# A nanobody on the proline-rich loop of a probable Fe(2+)-trafficking protein

A phenylalanine, followed closely by three prolines, marks a loop of a probable Fe(2+)-trafficking protein from Betaproteobacteria. This loop and the nearby helices are the target of a 119-residue nanobody. All structures and binding effects here are computed estimates, which only experiments could confirm.

Target sequence: MGKMINCIKLGVESEGLDFPPVPGELGQKILDNVSKEAWQAWLKQQTMIINENRLNLSEEAARKYLRQQMEYYFFAGK

Starting nanobody: QVQLQESGGGLVQAGGSLRLSCAASGTISSITVTGWYRQAPGKQREWVAGIDGDGETLYADFVKGRFTISRDNAKNTVFLQMNSLKPEDTAVYYCNRIDLLRPYDDPPWGKGTQVTVSS

This is the structural model for those sequences.
Amino acid sequence: MGKMINCIKLGVESEGLDFPPVPGELGQKILDNVSKEAWQAWLKQQTMIINENRLNLSEEAARKYLRQQMEYYFFAGK
Amino acid sequence: QVQLQESGGGLVQAGGSLRLSCAASGTISSITVTGWYRQAPGKQREWVAGIDGDGETLYADFVKGRFTISRDNAKNTVFLQMNSLKPEDTAVYYCNRIDLLRPYDDPPWGKGTQVTVSS
């Protein structure tokens, strides 16, 4: 069960993740600021991004691009 | 399905070191994040450190440079080098994986490996 956090996407206090879904500073920001519900919404957006850009996640460049899109999704302009 | 096995625990004096291993029985995907977790009696399981397929790492604040996570791709193994151990590090240590492409869930936990740090 994750800690209650103030979710940056939902604008309300909600249950956060049990552990960071990615390493690095982005992982820590997500652990502190992103709820399970908002993370589930990102997973749907991630699928759209992969399909629209025809990403091959076995390639490092594609994984880095997806990481950038994740960071924009949660934190850009905020 | 990939199976994970923790090993390397034991009894050590405060200030000592241990190296934990998380061995995989199958191929580790480059999109997988492997993490170390710990649970002391009567406490909730807490995350310790993580490493992804590109070698990026993250550590919990309580680690404070004492632990190092690493991986050996040739052996499908992730390690946790624990130095400057303290009695409060006493716990059962677990490893587990997160797949970036699947819905977030609570994956099954193994038996773990016991670390006991005496003063």
């Amino acid at each position: 069960m994750g800690k209650m956090i103030n979710c940056i996407k939902l604008g309300v206090e909600s249950e956060g993740l049990d552990f960071p879904p990615v390493p690095g500073e982005l992982g820590q920001k997500i652990l502190d600021n992103v709820s399970k519900e908002a993370w589930q919404a990102w997973l749907k957006q991630q699928t759209m991004i992969i399909n629209e850009n025809r990403l091959n996640l076995s390639e490092e460049a594609a994984r880095k691009y997806l990481r950038q899109q994740m960071e924009y999704y949660f934190f850009a302009g905020k | 399905q990939v199976q994970l096995q923790e090993s390397g625990g034991g009894l050590v004096q405060a200030g000592g070191s241990l190296r934990l291993s998380c061995a995989a029985s199958g191929t580790i995907s480059s999109i997988t994040v492997t993490g170390w977790y710990r649970q002391a009696p009567g406490k909730q399981r807490e995350w310790v450190a993580g490493i992804d397929g590109d070698g990026e790492t993250l550590y919990a604040d309580f680690v404070k440079g004492r632990f190092t996570i690493s991986r050996d791709n040739a052996k499908n193994t992730v390690f946790l080098q624990m130095n400057s151990l303290k009695p409060e590090d006493t716990a059962v240590y677990y490893c587990n994986r997160i797949d970036l492409l699947r819905p977030y869930d609570d994956p099954p936990w193994g038996k773990g490996t016991q670390v006991t740090v005496s003063s």

Numbering runs sequentially along each chain and follows no antibody scheme. Every mutation is in the nanobody, and each candidate is built on and compared with the baseline, the best design so far.

## 1. Gly50 to Arg, Glu56 to Asp

In CDR2, Gly50 grazes the target's Pro23 and Glu56 packs against it. The candidate ranks lower, with no reliable binding pose. Arginine may be too large for the space beside the loop, although the shorter acid at 56 could also contribute.

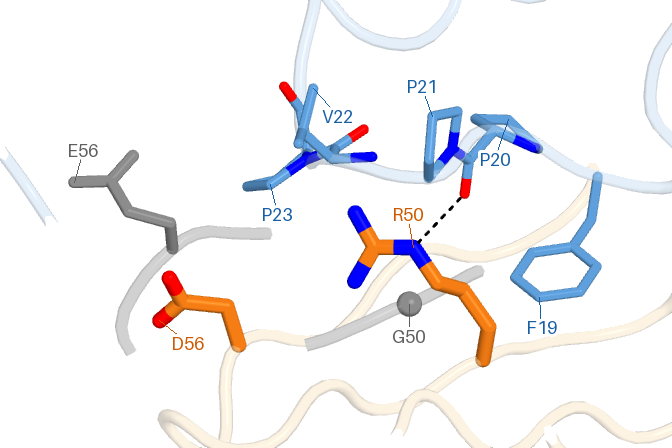
Gly50 to Arg and Glu56 to Asp beside target Phe19 to Pro23, with old side chains in gray, new ones in orange and target residues in blue. These views use one predicted model apiece and draw its polar contacts as dashes; the text follows the consensus of the predictions, so the two can differ.

## 2. Ser30 to Asp, Leu58 to Ser

Ser30 in CDR1 lightly touches target Leu57, Ser58 and Arg63. Leu58 in CDR2 lies across target Pro20, Pro23, Gly24, Gly27 and Gln28. Predicted affinity is about the same, so the baseline stays.

Asp30 remains peripheral. The new serine covers only Pro23 and Gly24 but hydrogen-bonds to the Gly24 backbone, while the nanobody's Thr57 loses its own bond there. New polar contact may partly offset lost packing.

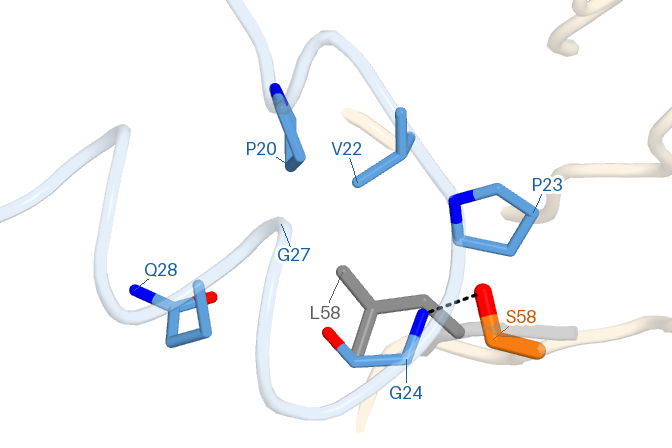
Leu58 to Ser, with target Pro20, Pro23, Gly24, Gly27 and Gln28.

## 3. Asp52 to Ile, Ile98 to Arg

Asp52 in CDR2 rests on target Pro23 and forms a salt bridge with Arg67, while Ile98 in CDR3 packs against target Phe19. The pair ranks lower and yields no dependable complex. Removing a charge partner and placing a charge against an aromatic surface are both plausible causes.

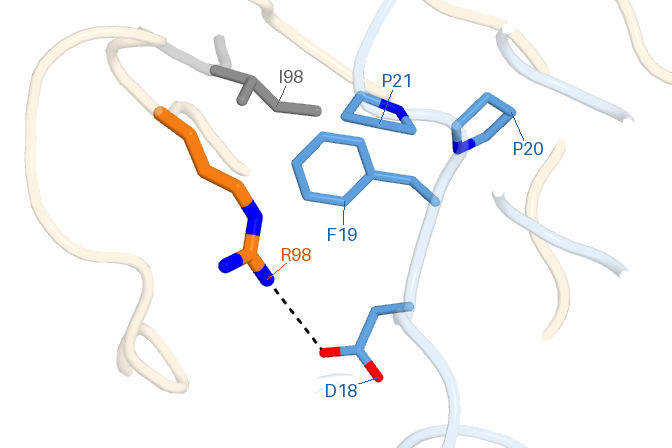
Ile98 to Arg, with target Asp18, Phe19, Pro20 and Pro21.

## 4. Val33 to Ile, Leu101 to Asn

Val33 in CDR1 contacts target Pro23, and Leu101 in CDR3 contacts target Leu57. Predicted affinity falls, and the binding geometry is uncertain. Isoleucine might crowd the proline, or asparagine might be a poor partner for leucine.

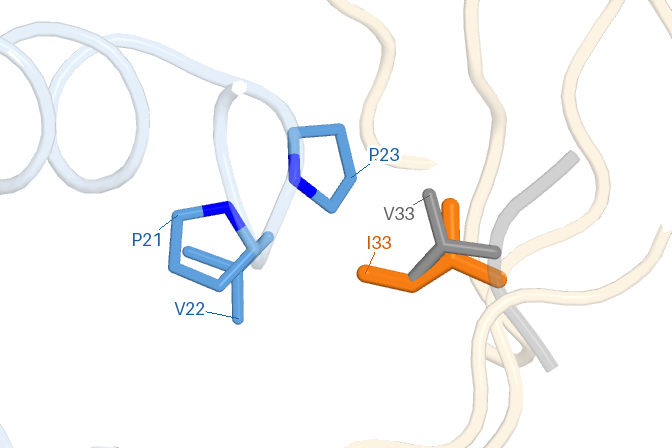
Val33 to Ile, with target Pro21, Val22 and Pro23.

## 5. Asp54 to Asn, Glu56 to Leu

Asp54 in CDR2 forms a salt bridge with target Arg63, and Glu56 lies against Pro23. This candidate ranks lower, without a trustworthy pose. Losing two negative charges near the target's arginines may be costly, but neither mutation is tested alone.

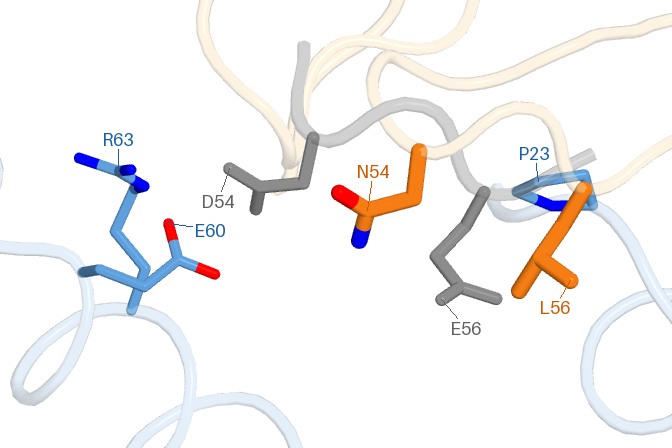
Asp54 to Asn and Glu56 to Leu, with target Pro23, Glu60 and Arg63.

## 6. Ile31 to Leu, Tyr104 to Leu

Ile31 in CDR1 packs against target Leu57 and Arg63. Tyr104 in CDR3 meets target Leu17, Phe19 and Trp39 and hydrogen-bonds to the Asp18 backbone. The ranking is essentially unchanged, and neither mutation is kept.

Leu31 retains only Leu57, and Leu104 finds no stable contact. The nanobody's Asp106 is no longer close to target Asp18, so relief of charge repulsion may balance the losses.

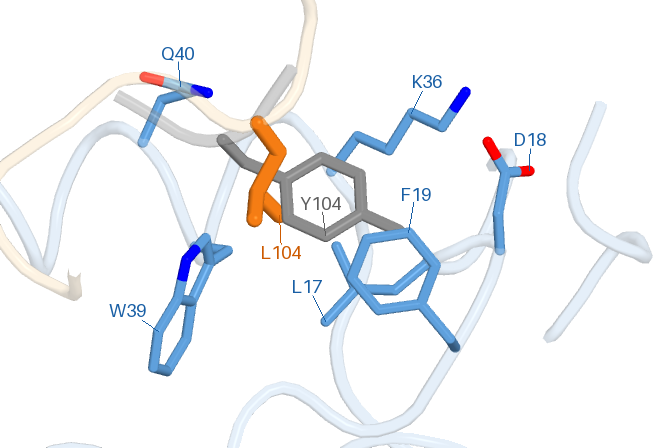
Tyr104 to Leu, with target Leu17, Asp18, Phe19 and Trp39.

## 7. Pro103 to Phe

Pro103 in CDR3 brushes target Gln40 and Leu43. With phenylalanine, the design ranks lower and cannot be placed with confidence. Proline may hold the loop in shape, or the aromatic ring may be too bulky beside the helix.

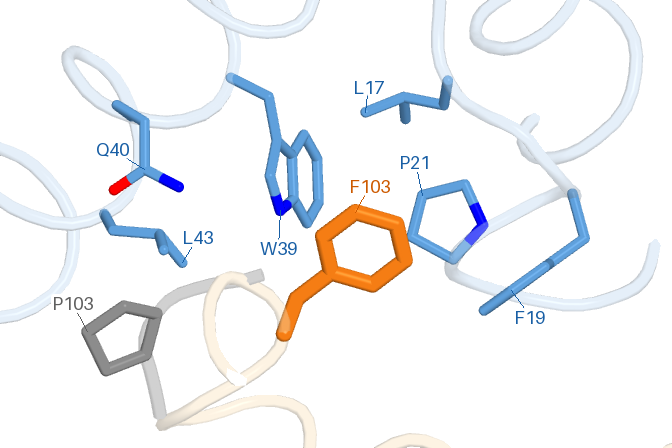
Pro103 to Phe, overlaid on the baseline pose, with target Trp39, Gln40 and Leu43.

## 8. Leu58 to Phe, Pro107 to Val

Leu58 covers the target surface from Pro20 to Gln28, while Pro107 in CDR3 only skims Phe19. Predicted affinity falls, and no convincing pose emerges. Either a rigid ring at 58 or an altered CDR3 backbone could be responsible.

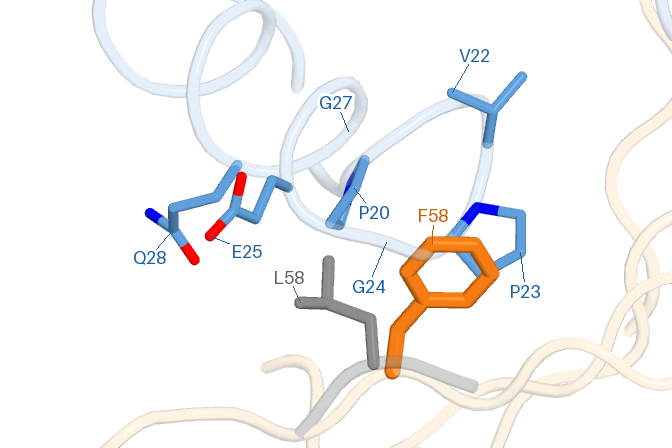
Leu58 to Phe, overlaid on the baseline pose, with target Pro20, Pro23, Gly24 and Gln28.

## 9. Asp52 to Leu

Asp52 touches target Pro23 and pairs with Arg67. Changed alone, it gives a candidate that ranks lower, with an unresolved pose. Leucine, like the isoleucine of candidate 3, cannot form the salt bridge, which suggests that this position needs its carboxylate.

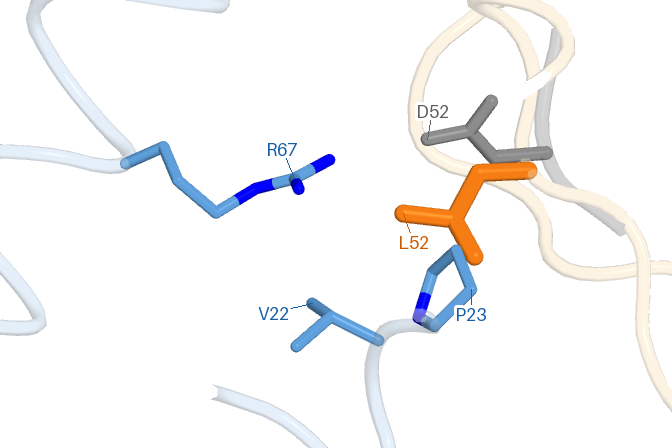
Asp52 to Leu, overlaid on the baseline pose, with target Val22, Pro23 and Arg67.

## 10. Gly50 to Asn

Gly50, lacking a side chain, makes only slight contact with target Pro23. Predicted affinity rises, and this candidate becomes the baseline.

Asn50 packs against Pro23 and hydrogen-bonds to the backbone of Pro20. Prolines have no backbone NH to donate, but their carbonyls accept hydrogen bonds. A compact amide seems able to reach one where the long arginine of candidate 1 may not fit.

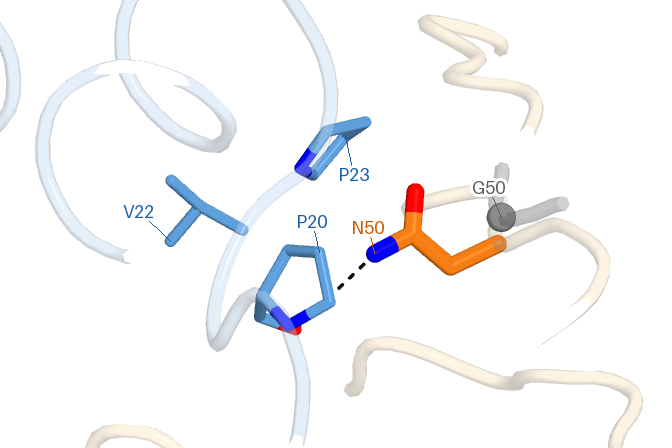
Gly50 to Asn, with target Pro20, Val22 and Pro23.

## 11. Ser30 to Ala

In the current baseline, Ser30 hydrogen-bonds to target Arg63. The alanine variant ranks higher and is carried forward.

Ala30 touches Arg63 only lightly, and the nanobody's Ile31 loses its packing on target Leu57. These contacts do not explain the gain, though a hydrogen bond at an interface edge is often worth little because water competes for it.

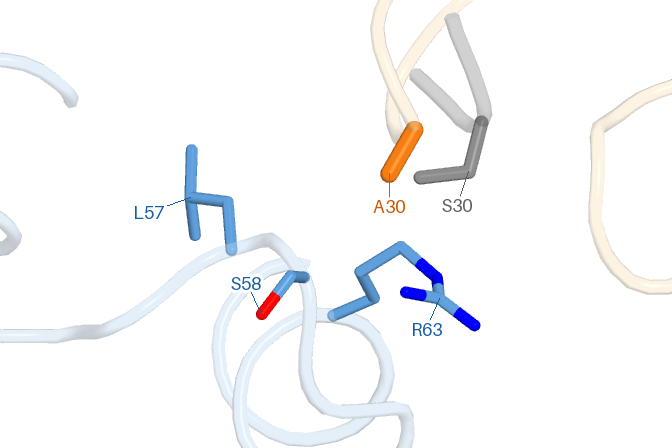
Ser30 to Ala, with target Leu57, Ser58 and Arg63.

## 12. Glu56 to Met, Ile98 to His

Glu56 now packs on target Pro23 and Gly24 and forms a salt bridge with Arg67, while Ile98 contacts Pro21. Predicted affinity rises, and both mutations enter the baseline.

Met56 trades the salt bridge for packing against Arg67 and still touches Pro23. His98 lies against Phe19 and Pro21 and hydrogen-bonds to the Pro21 backbone. Its ring offers both a flat face and polar nitrogens, which plausibly suits this loop, but the pair alone cannot assign credit.

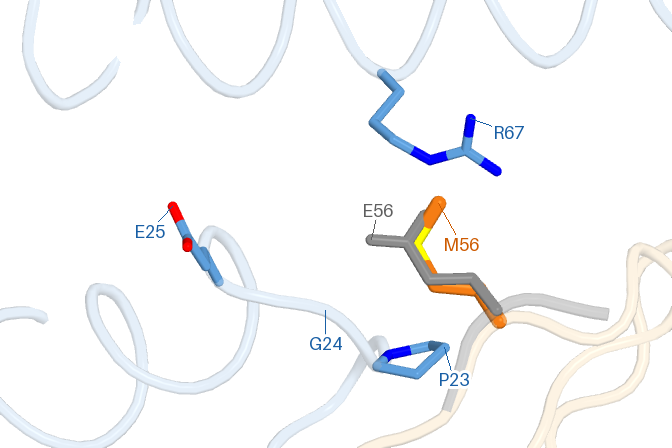
Glu56 to Met, with target Pro23, Gly24 and Arg67.

## 13. Leu100 to Asp

Leu100 in CDR3 hydrogen-bonds through its backbone to target Gln46. The aspartate version ranks lower.

Asp100 keeps that bond and gains a salt bridge with Arg67, but the nanobody's Asp54 loses the one it has with that arginine in the baseline. The charge pair is thus only exchanged, probably at the cost of stripping water from a carboxylate in largely nonpolar surroundings.

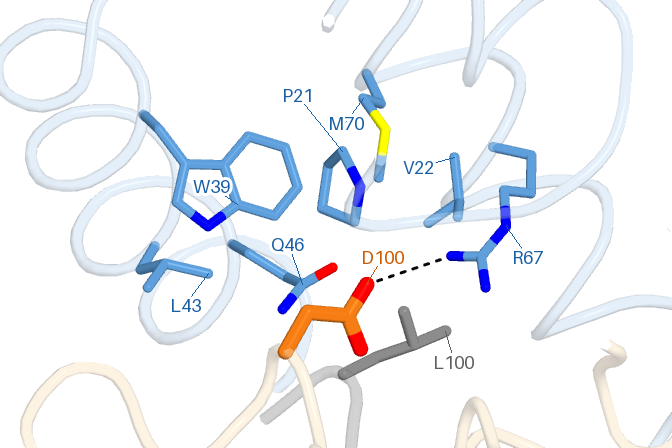
Leu100 to Asp, with target Val22, Leu43, Gln46 and Arg67.

## 14. Met56 to Glu

Met56 lies against target Pro23 and Arg67. Restoring glutamate leaves predicted affinity about level, and methionine stays. Glu56 packs on Pro23 without recovering its salt bridge. Since this reversal costs so little, His98 is the likelier source of the gain in candidate 12.

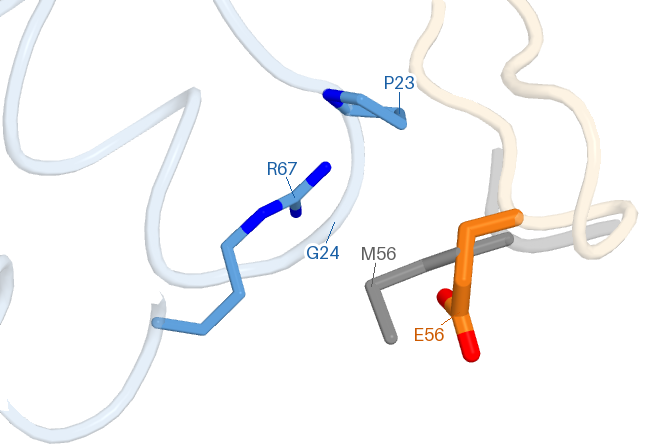
Met56 to Glu, with target Pro23, Gly24 and Arg67.

## 15. Ile51 to Val, Leu58 to Gly

Ile51 in CDR2 grazes target Pro23, and Leu58 packs on Pro20, Pro23, Gly27 and Gln28. The candidate ranks lower. Val51 is just as marginal as its predecessor, whereas Gly58 merely brushes Pro23 and Gly24, making the missing leucine the likelier cause.

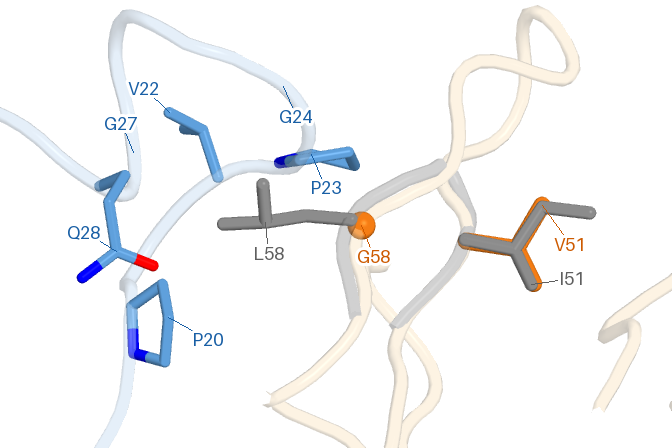
Leu58 to Gly and Ile51 to Val, with target Pro20, Pro23, Gly24 and Gln28.

## 16. Leu58 to Gly

Here Leu58, which spans the target's prolines and the adjoining helix, is changed alone. Predicted affinity falls, so glycine is enough to cause a loss.

As in candidate 15, the packing largely vanishes and the nanobody's Asp54 parts from target Arg67. Unlike the serine of candidate 2, glycine has no side chain to offer a compensating hydrogen bond.

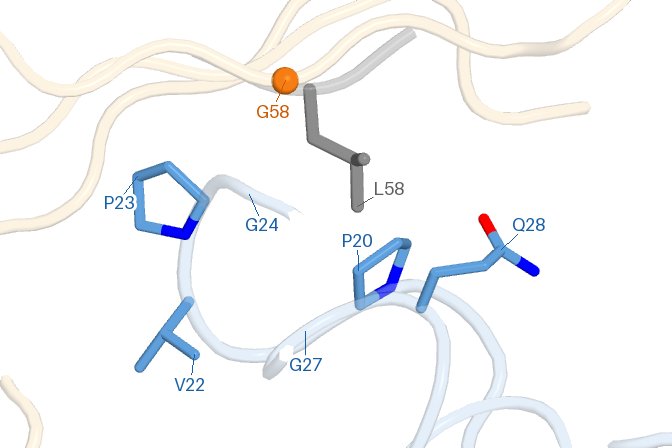
Leu58 to Gly, with target Pro20, Pro23, Gly27 and Gln28.

## 17. Asn50 to Gly, Leu58 to Met

Asn50 bonds to the target's Pro20 backbone, and both it and Leu58 pack on Pro23. This pair ranks far lower.

Met58 keeps most of leucine's contacts, but Gly50 makes no lasting contact. The nanobody also loses Val33 packing on Pro23, the Thr57 bond to Gly24 and the Asp54 bridge to Arg67. Together with candidate 10, this suggests that Asn50 helps seat the surrounding residues, although methionine may share the blame.

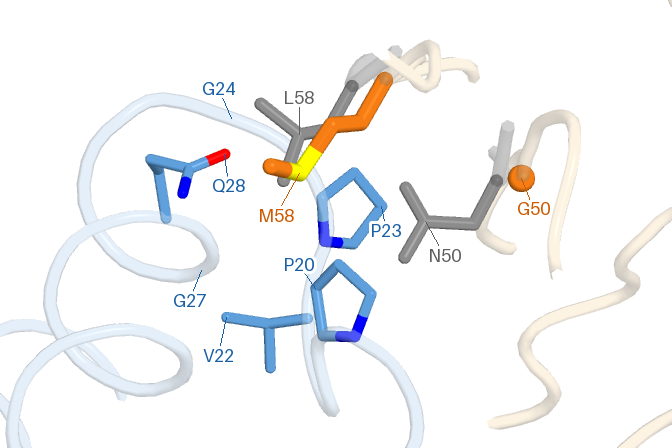
Leu58 to Met and Asn50 to Gly, with target Pro20, Pro23, Gly24 and Gln28.

## 18. Leu58 to Pro

Leu58 contacts target Pro20, Pro23, Gly27 and Gln28, and its neighbour Thr57 bonds backbone to backbone with target Gly24. Predicted affinity falls sharply, leaving no credible pose. Proline restricts the main chain and removes its NH, so it probably distorts this strand as well as shortening the side chain.

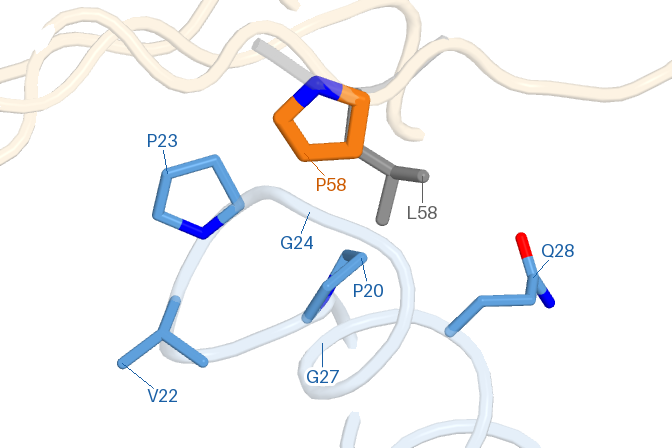
Leu58 to Pro, overlaid on the baseline pose, with target Pro20, Pro23, Gly24 and Gln28.

## 19. Tyr104 to Leu

In this baseline, Tyr104 has only glancing contact with target Gln40 and Leu43. The leucine variant ranks higher and becomes the baseline.

Leu104 settles against Leu17, Phe19, Pro21 and Trp39, a hydrophobic patch that seems to suit it, and the nanobody's Leu101 gains packing on Gln46. In candidate 6, the same mutation accompanied Ile31 to Leu and replaced a well-engaged tyrosine, with no gain. Its value apparently depends on the surrounding sequence.

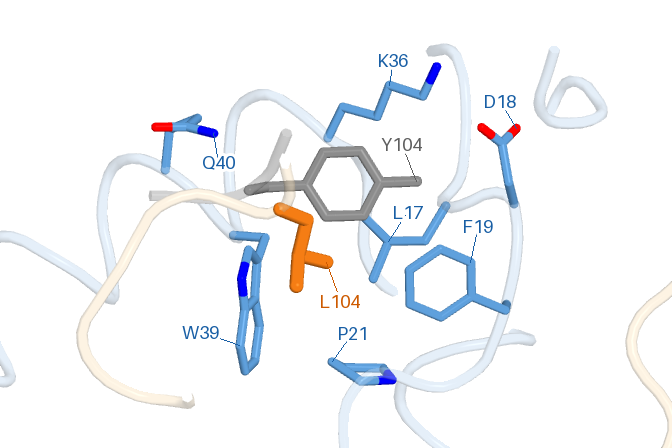
Tyr104 to Leu, with target Leu17, Phe19, Pro21 and Trp39.

## What the target favors

Candidate 19 is the best design overall, ranking far higher than the start with a confidently predicted interface. It carries Ala30, Asn50, Met56, His98 and Leu104.

Final nanobody: QVQLQESGGGLVQAGGSLRLSCAASGTISAITVTGWYRQAPGKQREWVANIDGDGMTLYADFVKGRFTISRDNAKNTVFLQMNSLKPEDTAVYYCNRHDLLRPLDDPPWGKGTQVTVSS

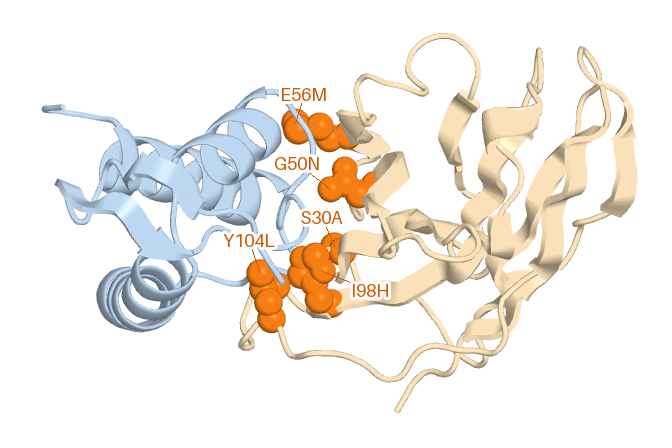
The whole final complex, with the target in pale blue, the nanobody in pale orange and the mutated side chains as orange spheres.

The predictions favor enclosing the target's Phe19 to Gly24 loop with nonpolar surfaces while hydrogen-bonding to its backbone. On the nanobody, Tyr37 and Trp47 cover Phe19, Val33 and Leu58 cover Pro23, and Leu104 fills the patch beside target Trp39. A compact amide at 50 and, probably, histidine at 98 combine packing with backbone bonds.

Beside the loop, the predictions favor aspartate at 52 for target Arg67, with Asp54 retained near Arg63. Alanine is preferred to serine at 30, and position 56 accepts methionine or glutamate. The substitutions to avoid are hydrophobic residues at 52, glycine or proline at 58, aspartate at 100 and phenylalanine at 103. Arginine at 50 or 98 is also suspect, though each appears only alongside another mutation.